# Side-chain replacements in a minibinder against a Flavobacteriaceae N-acetyltransferase

The target is an N-acetyltransferase from Flavobacteriaceae.

Target sequence: MKVSVEKNLERRRYETEVNGYTAFIEYIKAKNAIYLTHTEVPVQLEGHGVGTAMVKEVLNRLKEEGDKVAPLCPFVAAFIKKNREWVPMVADGYNVG

Starting binder sequence: GPAARFFSDGQQAVLRSAIEMFRAGAPSRAAVRRKVRSHLEDQEITGFDPDHVDRFVDDELDQ

Computed backbone of the complex, before any changes:
Amino acid sequence: MKVSVEKNLERRRYETEVNGYTAFIEYIKAKNAIYLTHTEVPVQLEGHGVGTAMVKEVLNRLKEEGDKVAPLCPFVAAFIKKNREWVPMVADGYNVG
Amino acid sequence: GPAARFFSDGQQAVLRSAIEMFRAGAPSRAAVRRKVRSHLEDQEITGFDPDHVDRFVDDELDQ
């Protein structure tokens, strides 16, 4: 599944809108990493791969920008744990197991 | 804890991660507070009032 992700600077989150519902990943910018702190997928979007597609798109953008990620949100951490090609993007001092 | 009211859920996640980073190796509660504050400064993470951070640390260590 493919989603369009927008970065909302005011709300400090990445967003995707699907069928009128918004899923998002909140972030905090640090000097050497982007902390991904909270992921929300509305119940109306569950079971359609929206959350996974959104995480993948966010990680692609961070990779293109040369950023490292601190996956404090369990959803993102679990995604990286399952999809080990993203492990090199995990910031120093953090791990996904 | 009561100090959680000063922080968004995301900010709380940052603080809990930092506390876990330092709590096992620190010789005192005050050392954990200082290490958490220093970590936020080193990472240039803003929006964390140091007095509120210290209270959050105390609350978490009391659990």
């Amino acid at each position: 599944m493919k989603v369009s992700v927008e970065k909302n600077l005011e709300r400090r989150r990445y967003e995707t809108e699907v069928n009128g519902y918004t899923a998002f990943i909140e972030y905090i910018k640090a000097k050497n990493a982007i902390y991904l702190t909270h992921t929300e997928v509305p119940v109306q979007l569950e079971g359609h791969g929206v959350g996974t597609a959104m995480v993948k798109e966010v990680l692609n953008r961070l990779k293109e920008e040369g950023d490292k990620v601190a996956p404090l949100c369990p959803f993102v951490a679990a995604f990286i744990k399952k999809n080990r090609e993203w492990v090199p993007m995990v910031a120093d001092g953090y791990n996904v197991g | 804890g009561p100090a959680a009211r000063f922080f968004s859920d995301g900010q709380q996640a940052v603080l809990r991660s930092a506390i876990e980073m330092f709590r096992a190796g620190a010789p005192s509660r005050a050392a954990v507070r200082r290490k958490v504050r220093s970590h936020l400064e080193d990472q240039e993470i803003t929006g964390f009032d140091p007095d509120h951070v210290d209270r959050f640390v105390d609350d978490e260590l009391d659990q």

All structures and binding changes described here are computed predictions, not measurements.

Round 1. H39F in the binder, compared with the starting design as the first reference, produces equivalent predicted binding. His39, on binder helix 3, forms a hydrogen bond to the target's Tyr35. Phenylalanine cannot make that bond and only grazes target Tyr35 and Tyr94. Either the bond contributes little or the new ring makes up for it. The replacement is not kept.

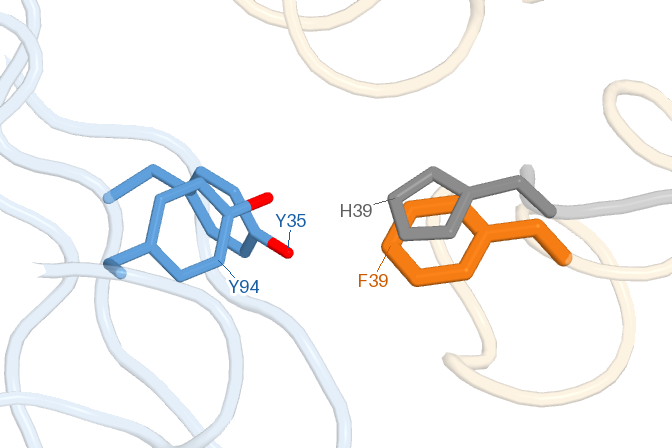
H39F near target Tyr35 and Tyr94, with the old side chain in gray, the new one in orange and target residues in blue. Each close-up shows one of several predicted models, with close polar atoms joined by dashes; the text goes by what most predictions agree on, which may be fewer bonds.

Round 2. As a variant of the reference, E44D is predicted to be an equally effective binder. Glu44, in a binder loop, lies against target Lys31 and forms a salt bridge with it. The shorter aspartate retains the charge and the packing but loses the bridge, which suggests that close ion pairing is dispensable here. Glu44 stays.

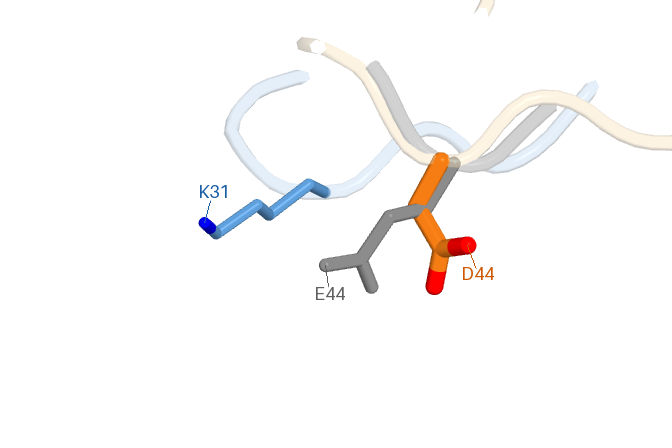
E44D beside target Lys31.

Round 3. Upon I45W, the complex is predicted to form far less readily. The binder's loop residue Ile45 rests against target Ala30 and Tyr35, a methyl group and an aromatic ring that suit a compact hydrophobic partner. With tryptophan, the binder has no reliable placement on the target. The indole is probably too large for the space, and Ile45 is retained.

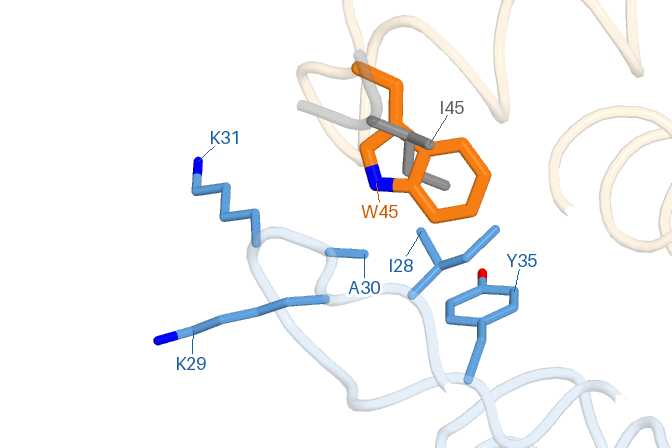
I45W among target Ile28, Lys29, Ala30, Lys31 and Tyr35.

Round 4. Under Q11E, computed affinity for the target holds steady. Gln11, on binder helix 2, makes only glancing contact with target Ile28. Glutamate does the same and also brushes target Arg12, but the opposite charges form no salt bridge. The position seems too peripheral for the added charge to matter, and the reference is unchanged.

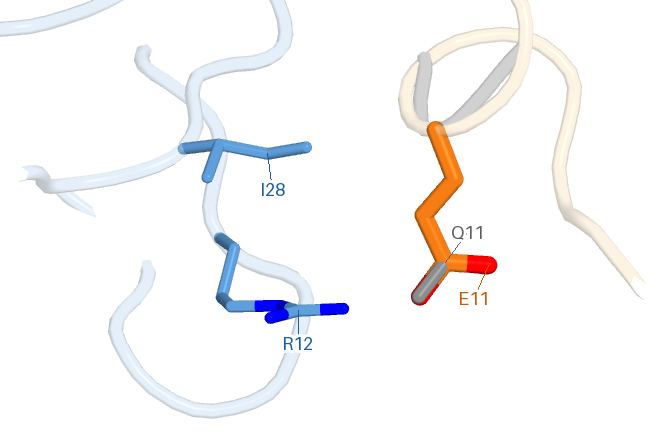
Q11E near target Arg12 and Ile28.

Round 5. In the calculations, S17M is predicted to weaken binding. Ser17, on binder helix 2, sits against target Leu72. Methionine might seem a better partner for leucine, yet the variant cannot be positioned with confidence. A likely reading is that the helix approaches the target too closely here to admit a long side chain. Ser17 stays.

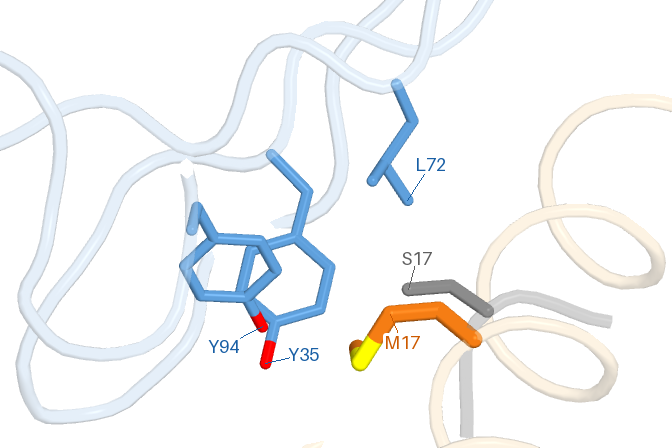
S17M with target Tyr35, Leu72 and Tyr94.

Round 6. G10L is expected to leave the binder holding the target much less tightly. Gly10, on binder helix 2, skims target Ile28 and Thr37, both in strands, whereas the leucine variant has no dependable binding geometry. Glycine's sparse contacts may understate its role, since having no side chain can let a helix lie close against a sheet. The replacement is dropped.

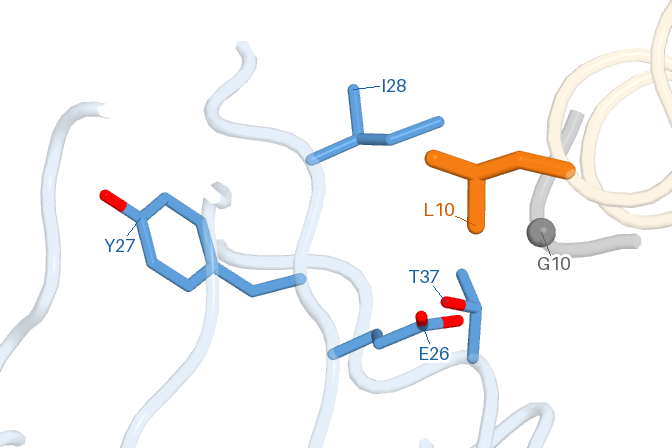
G10L facing target Glu26, Tyr27, Ile28 and Thr37.

Round 7. E44Q, set against the reference, produces equivalent modelled binding. Glutamine has the reach of the binder's Glu44 without its charge, so it still lies along target Lys31 but gives up the salt bridge. Together with round 2, this shows that the predictions tolerate loss of both the bridge and the negative charge. All three residues share the packing contact. The reference keeps glutamate.

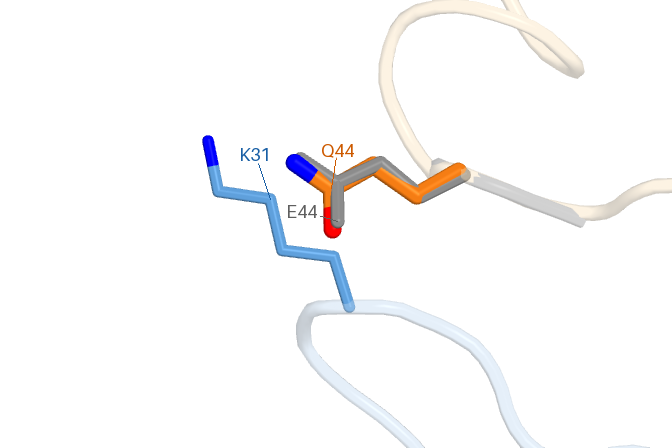
E44Q beside target Lys31.

Round 8. As a variant of the reference, M21V is a weaker predicted binder. Met21 extends from binder helix 2 to the ring of target Tyr94, while the shorter valine makes no lasting contact with the target. The lost packing is one possible cause. Another is valine's branching at the β-carbon, which is generally unfavorable in a helix. Met21 remains.

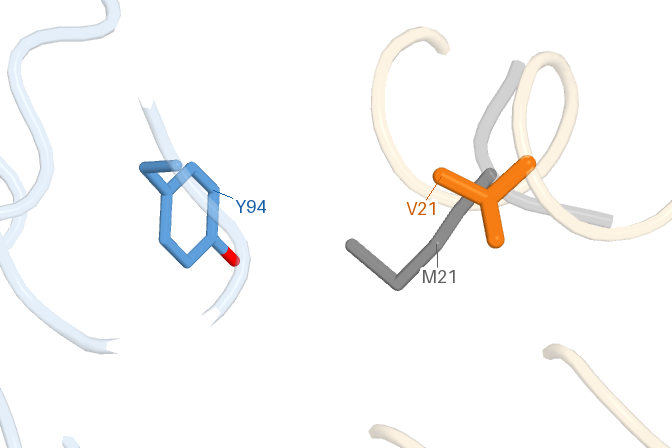
M21V near target Tyr94.

Round 9. Upon M21S, the modelled complex forms as readily as before. Serine, like valine, loses the contact between binder Met21 and target Tyr94 and gains nothing in its place. That loss alone therefore cannot explain round 8, and valine's branched shape becomes the more plausible cause. The reference stands.

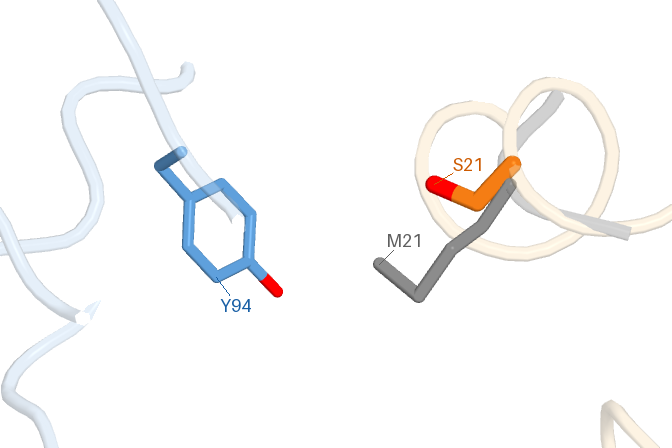
M21S near target Tyr94.

Round 10. Under M21N, predicted affinity holds steady. Where the binder's methionine packs against target Tyr94, asparagine makes only faint contact with that residue and its loop neighbor Gly93. Two small polar residues have now matched methionine, so position 21 appears not to need a hydrophobic side chain. Neither improves on it, and Met21 is kept.

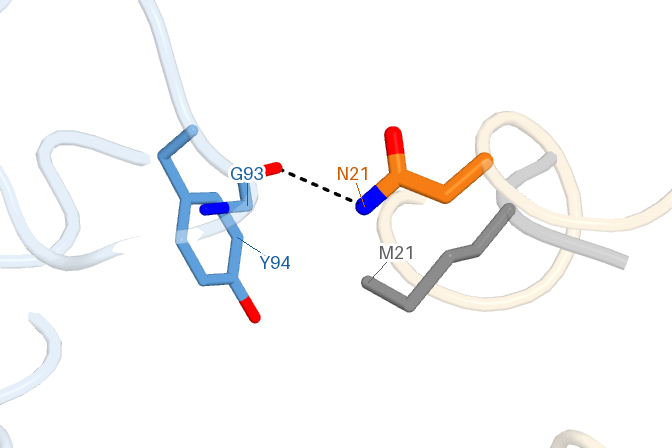
M21N with target Gly93 and Tyr94.

Round 11. The calculations predict that D54S strengthens binding. Position 54 lies on binder helix 4, and neither aspartate nor serine has a persistent contact with the target, so direct contacts do not explain the gain. Removing a negative charge might act through the binder's own fold or its overall electrostatics. D54S is carried forward as the new reference.

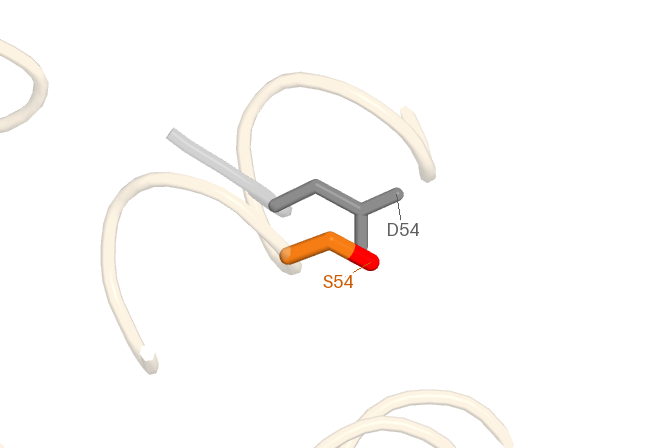
D54S in the binder, with no target residue close enough to be drawn.

Round 12. G10Y is expected to leave the binder gripping the target far less tightly. The light contact of binder Gly10 with target Ile28 and Thr37 again gives way to a complex of uncertain arrangement. An aromatic side chain thus fares much like the aliphatic one of round 6, which points to bulk as the shared problem. Gly10 stays.

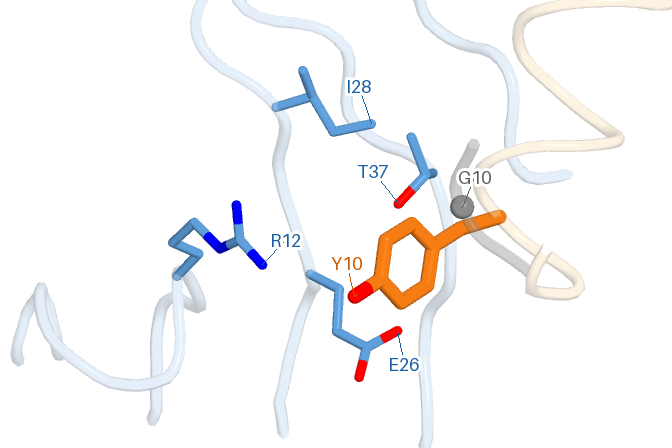
G10Y facing target Arg12, Glu26, Ile28 and Thr37.

Round 13. Q43I, compared with the reference, gives equivalent computed binding. Gln43, on binder helix 3, rests on target Ala30 and makes a backbone-to-backbone hydrogen bond with target Lys31. Isoleucine preserves both, as a main-chain bond needs no particular side chain, and adds packing against target Tyr35. Nearby, binder Ile45 shifts from target Ala30 to Ile28, and binder His39 loses its hydrogen bond to target Tyr35. The gains and losses appear to cancel, and the replacement is not adopted.

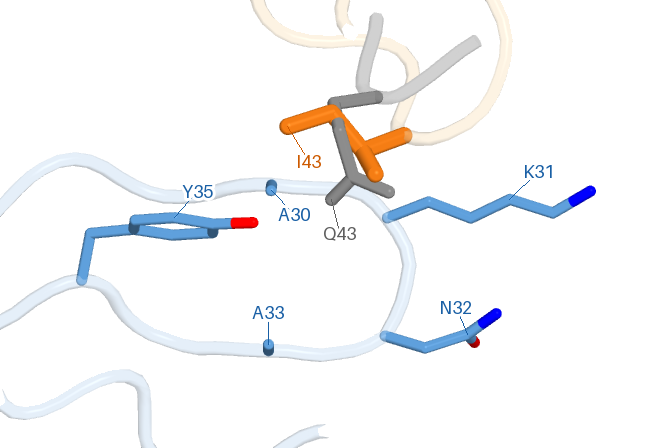
Q43I among target Ala30, Lys31, Asn32, Ala33 and Tyr35.

Round 14. The S17E variant of the reference is predicted to be a weaker binder. Glutamate keeps serine's contact with target Leu72 and also reaches target Tyr94. On helix 3, however, binder His39 loses its bond to target Tyr35, and binder Gln43 no longer packs against target Ala30. A longer, charged side chain beside these largely nonpolar groups may disturb how the binder sits. Serine is retained.

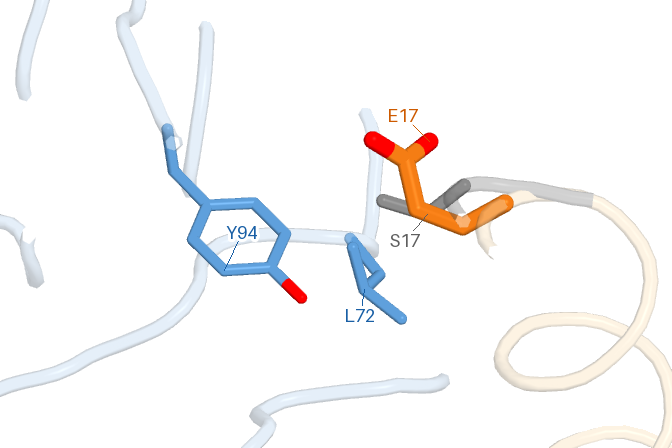
S17E with target Leu72 and Tyr94.

Round 15. Upon L15I, the complex is predicted to form more readily. Neither leucine nor isoleucine at this position on binder helix 2 touches the target consistently, and the one contact change is the loss of the hydrogen bond from binder His39 to target Tyr35. This does not account for the improvement, which may come from altered packing within the binder. L15I joins D54S in the reference.

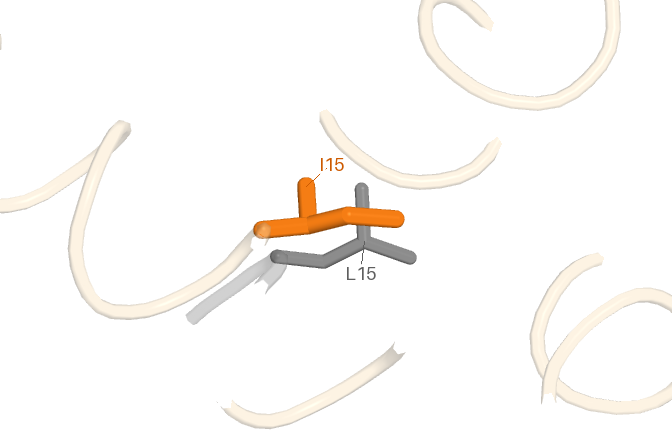
L15I in the binder, with no target residue near enough to be shown.

Round 16. Under G10I/H39D/D42E, predicted affinity goes down sharply. In the reference, all three binder residues make marginal contacts: Gly10 with target Ile28 and Thr37, and, from helix 3, His39 with target Tyr35 and Tyr94 and Asp42 with target Lys31. The variant has no trustworthy placement. Rounds 6 and 12 make bulk at position 10 the leading suspect, but the three effects cannot be separated. None of the replacements is kept.

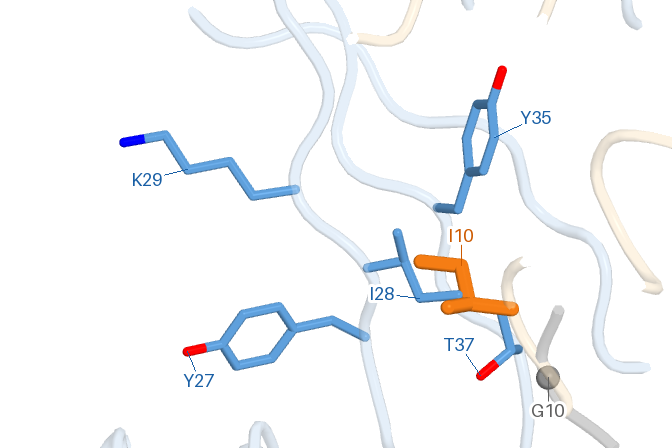
G10I, with the variant laid onto the earlier design's pose, near target Tyr27, Ile28, Lys29, Tyr35 and Thr37.

Round 17. S17L is computed to weaken binding greatly. Leucine packs against target Leu72, as serine does, and against Tyr94 as well. Its neighbors on binder helix 2 lose their hold, with Ala13 and Val14 parting from target Leu72 and Met21 from target Gly93. The larger residue seems to prop the helix away from the surface. Size is a consistent explanation for methionine, glutamate and leucine alike, and Ser17 stays.

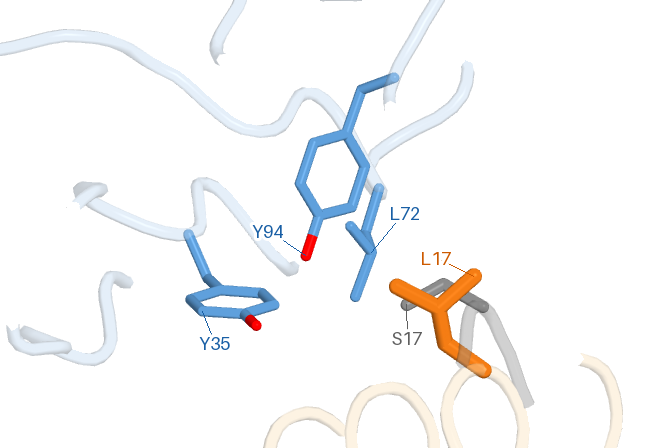
S17L with target Tyr35, Leu72 and Tyr94.

Round 18. H39F is expected to leave the binder holding the target more tightly. In this reference, binder His39 only brushes target Tyr35 and Tyr94, whereas phenylalanine packs against Tyr94, a natural partner for an aromatic ring. Binder Ala13 loses its packing on target Leu72. The same replacement is neutral in round 1, where it costs a hydrogen bond and gains no firm packing. With D54S and L15I present, that bond is already gone, which may explain the difference. Phe39 enters the reference.

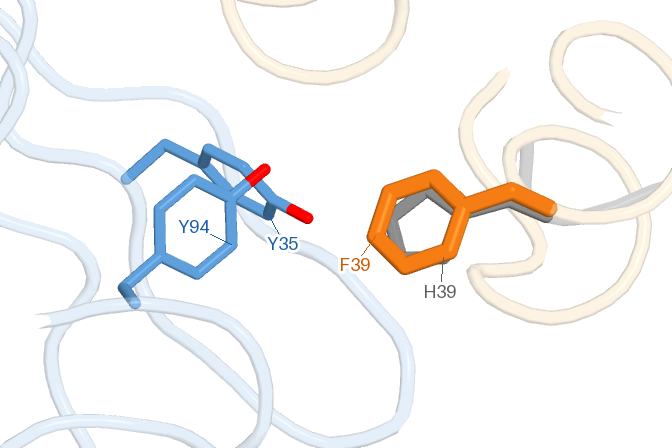
H39F near target Tyr35 and Tyr94.

Round 19. V32L/D42T/T46E, compared with the reference, produces tighter predicted binding. Binder position 32, on helix 3, and position 46, in the following loop, have no sustained target contact before or after. Thr42, like the aspartate it replaces, only grazes target Lys31. These contacts leave the gain unexplained. Leucine favors a helix more than valine does, and the other two replacements relocate a negative charge, but none can be credited individually. All three are carried forward.

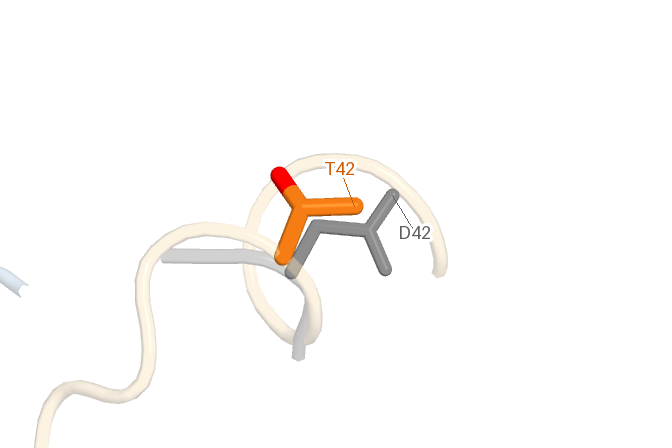
D42T in the binder, with no target residue close enough to be drawn.

The design from round 19 is the best overall. It carries L15I/V32L/H39F/D42T/T46E/D54S, has a confidently modelled interface and is predicted to bind far better than the starting design.

Final binder sequence: GPAARFFSDGQQAVIRSAIEMFRAGAPSRAALRRKVRSFLETQEIEGFDPDHVSRFVDDELDQ

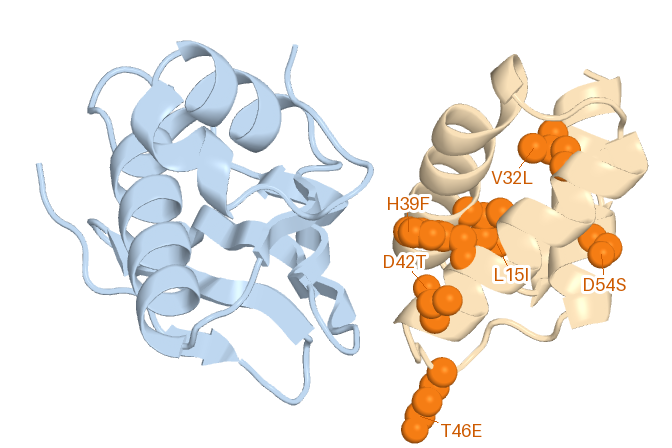
The whole final complex, with the target in pale blue, the binder in pale orange and the side chains that differ from the start as orange spheres.

Against this target, the predictions favor a binder whose helix 2 can lie close to the surface. Binder Val14 supplies hydrophobic packing against target Tyr35 and Leu72. Binder Ser17 fits against target Leu72 and Tyr94 and, in the final design, forms a hydrogen bond to that tyrosine. Small residues are preferred at binder positions 10 and 17, where every variant with something larger than glycine or serine, respectively, has weaker predicted binding, even when the new side chain adds a contact. Binder Met21 covers target Gly93 and Tyr94, although serine or asparagine serves about as well.

Helix 3 and the adjoining loop carry the rest of the interface. The predictions favor phenylalanine at binder position 39, against target Tyr94, though the advantage appears only in the design already carrying Ile15 and Ser54. They also favor a moderately sized hydrophobic residue at position 45, where isoleucine meets target Ile28, Ala30 and Tyr35. Binder Gln43 forms hydrogen bonds to target Tyr35 and to the backbone of target Lys31, and binder Glu44 pairs with the same lysine. Both positions show some latitude, accepting replacements that preserve the backbone bond at 43 or the packing at 44.

The replacements to avoid, on these predictions, are added bulk at binder positions 10 and 17, tryptophan at 45 and valine at 21. Most of the retained replacements have little or no contact with the target, so the predictions also favor keeping the closely fitting residues in place while varying the parts of the binder around them.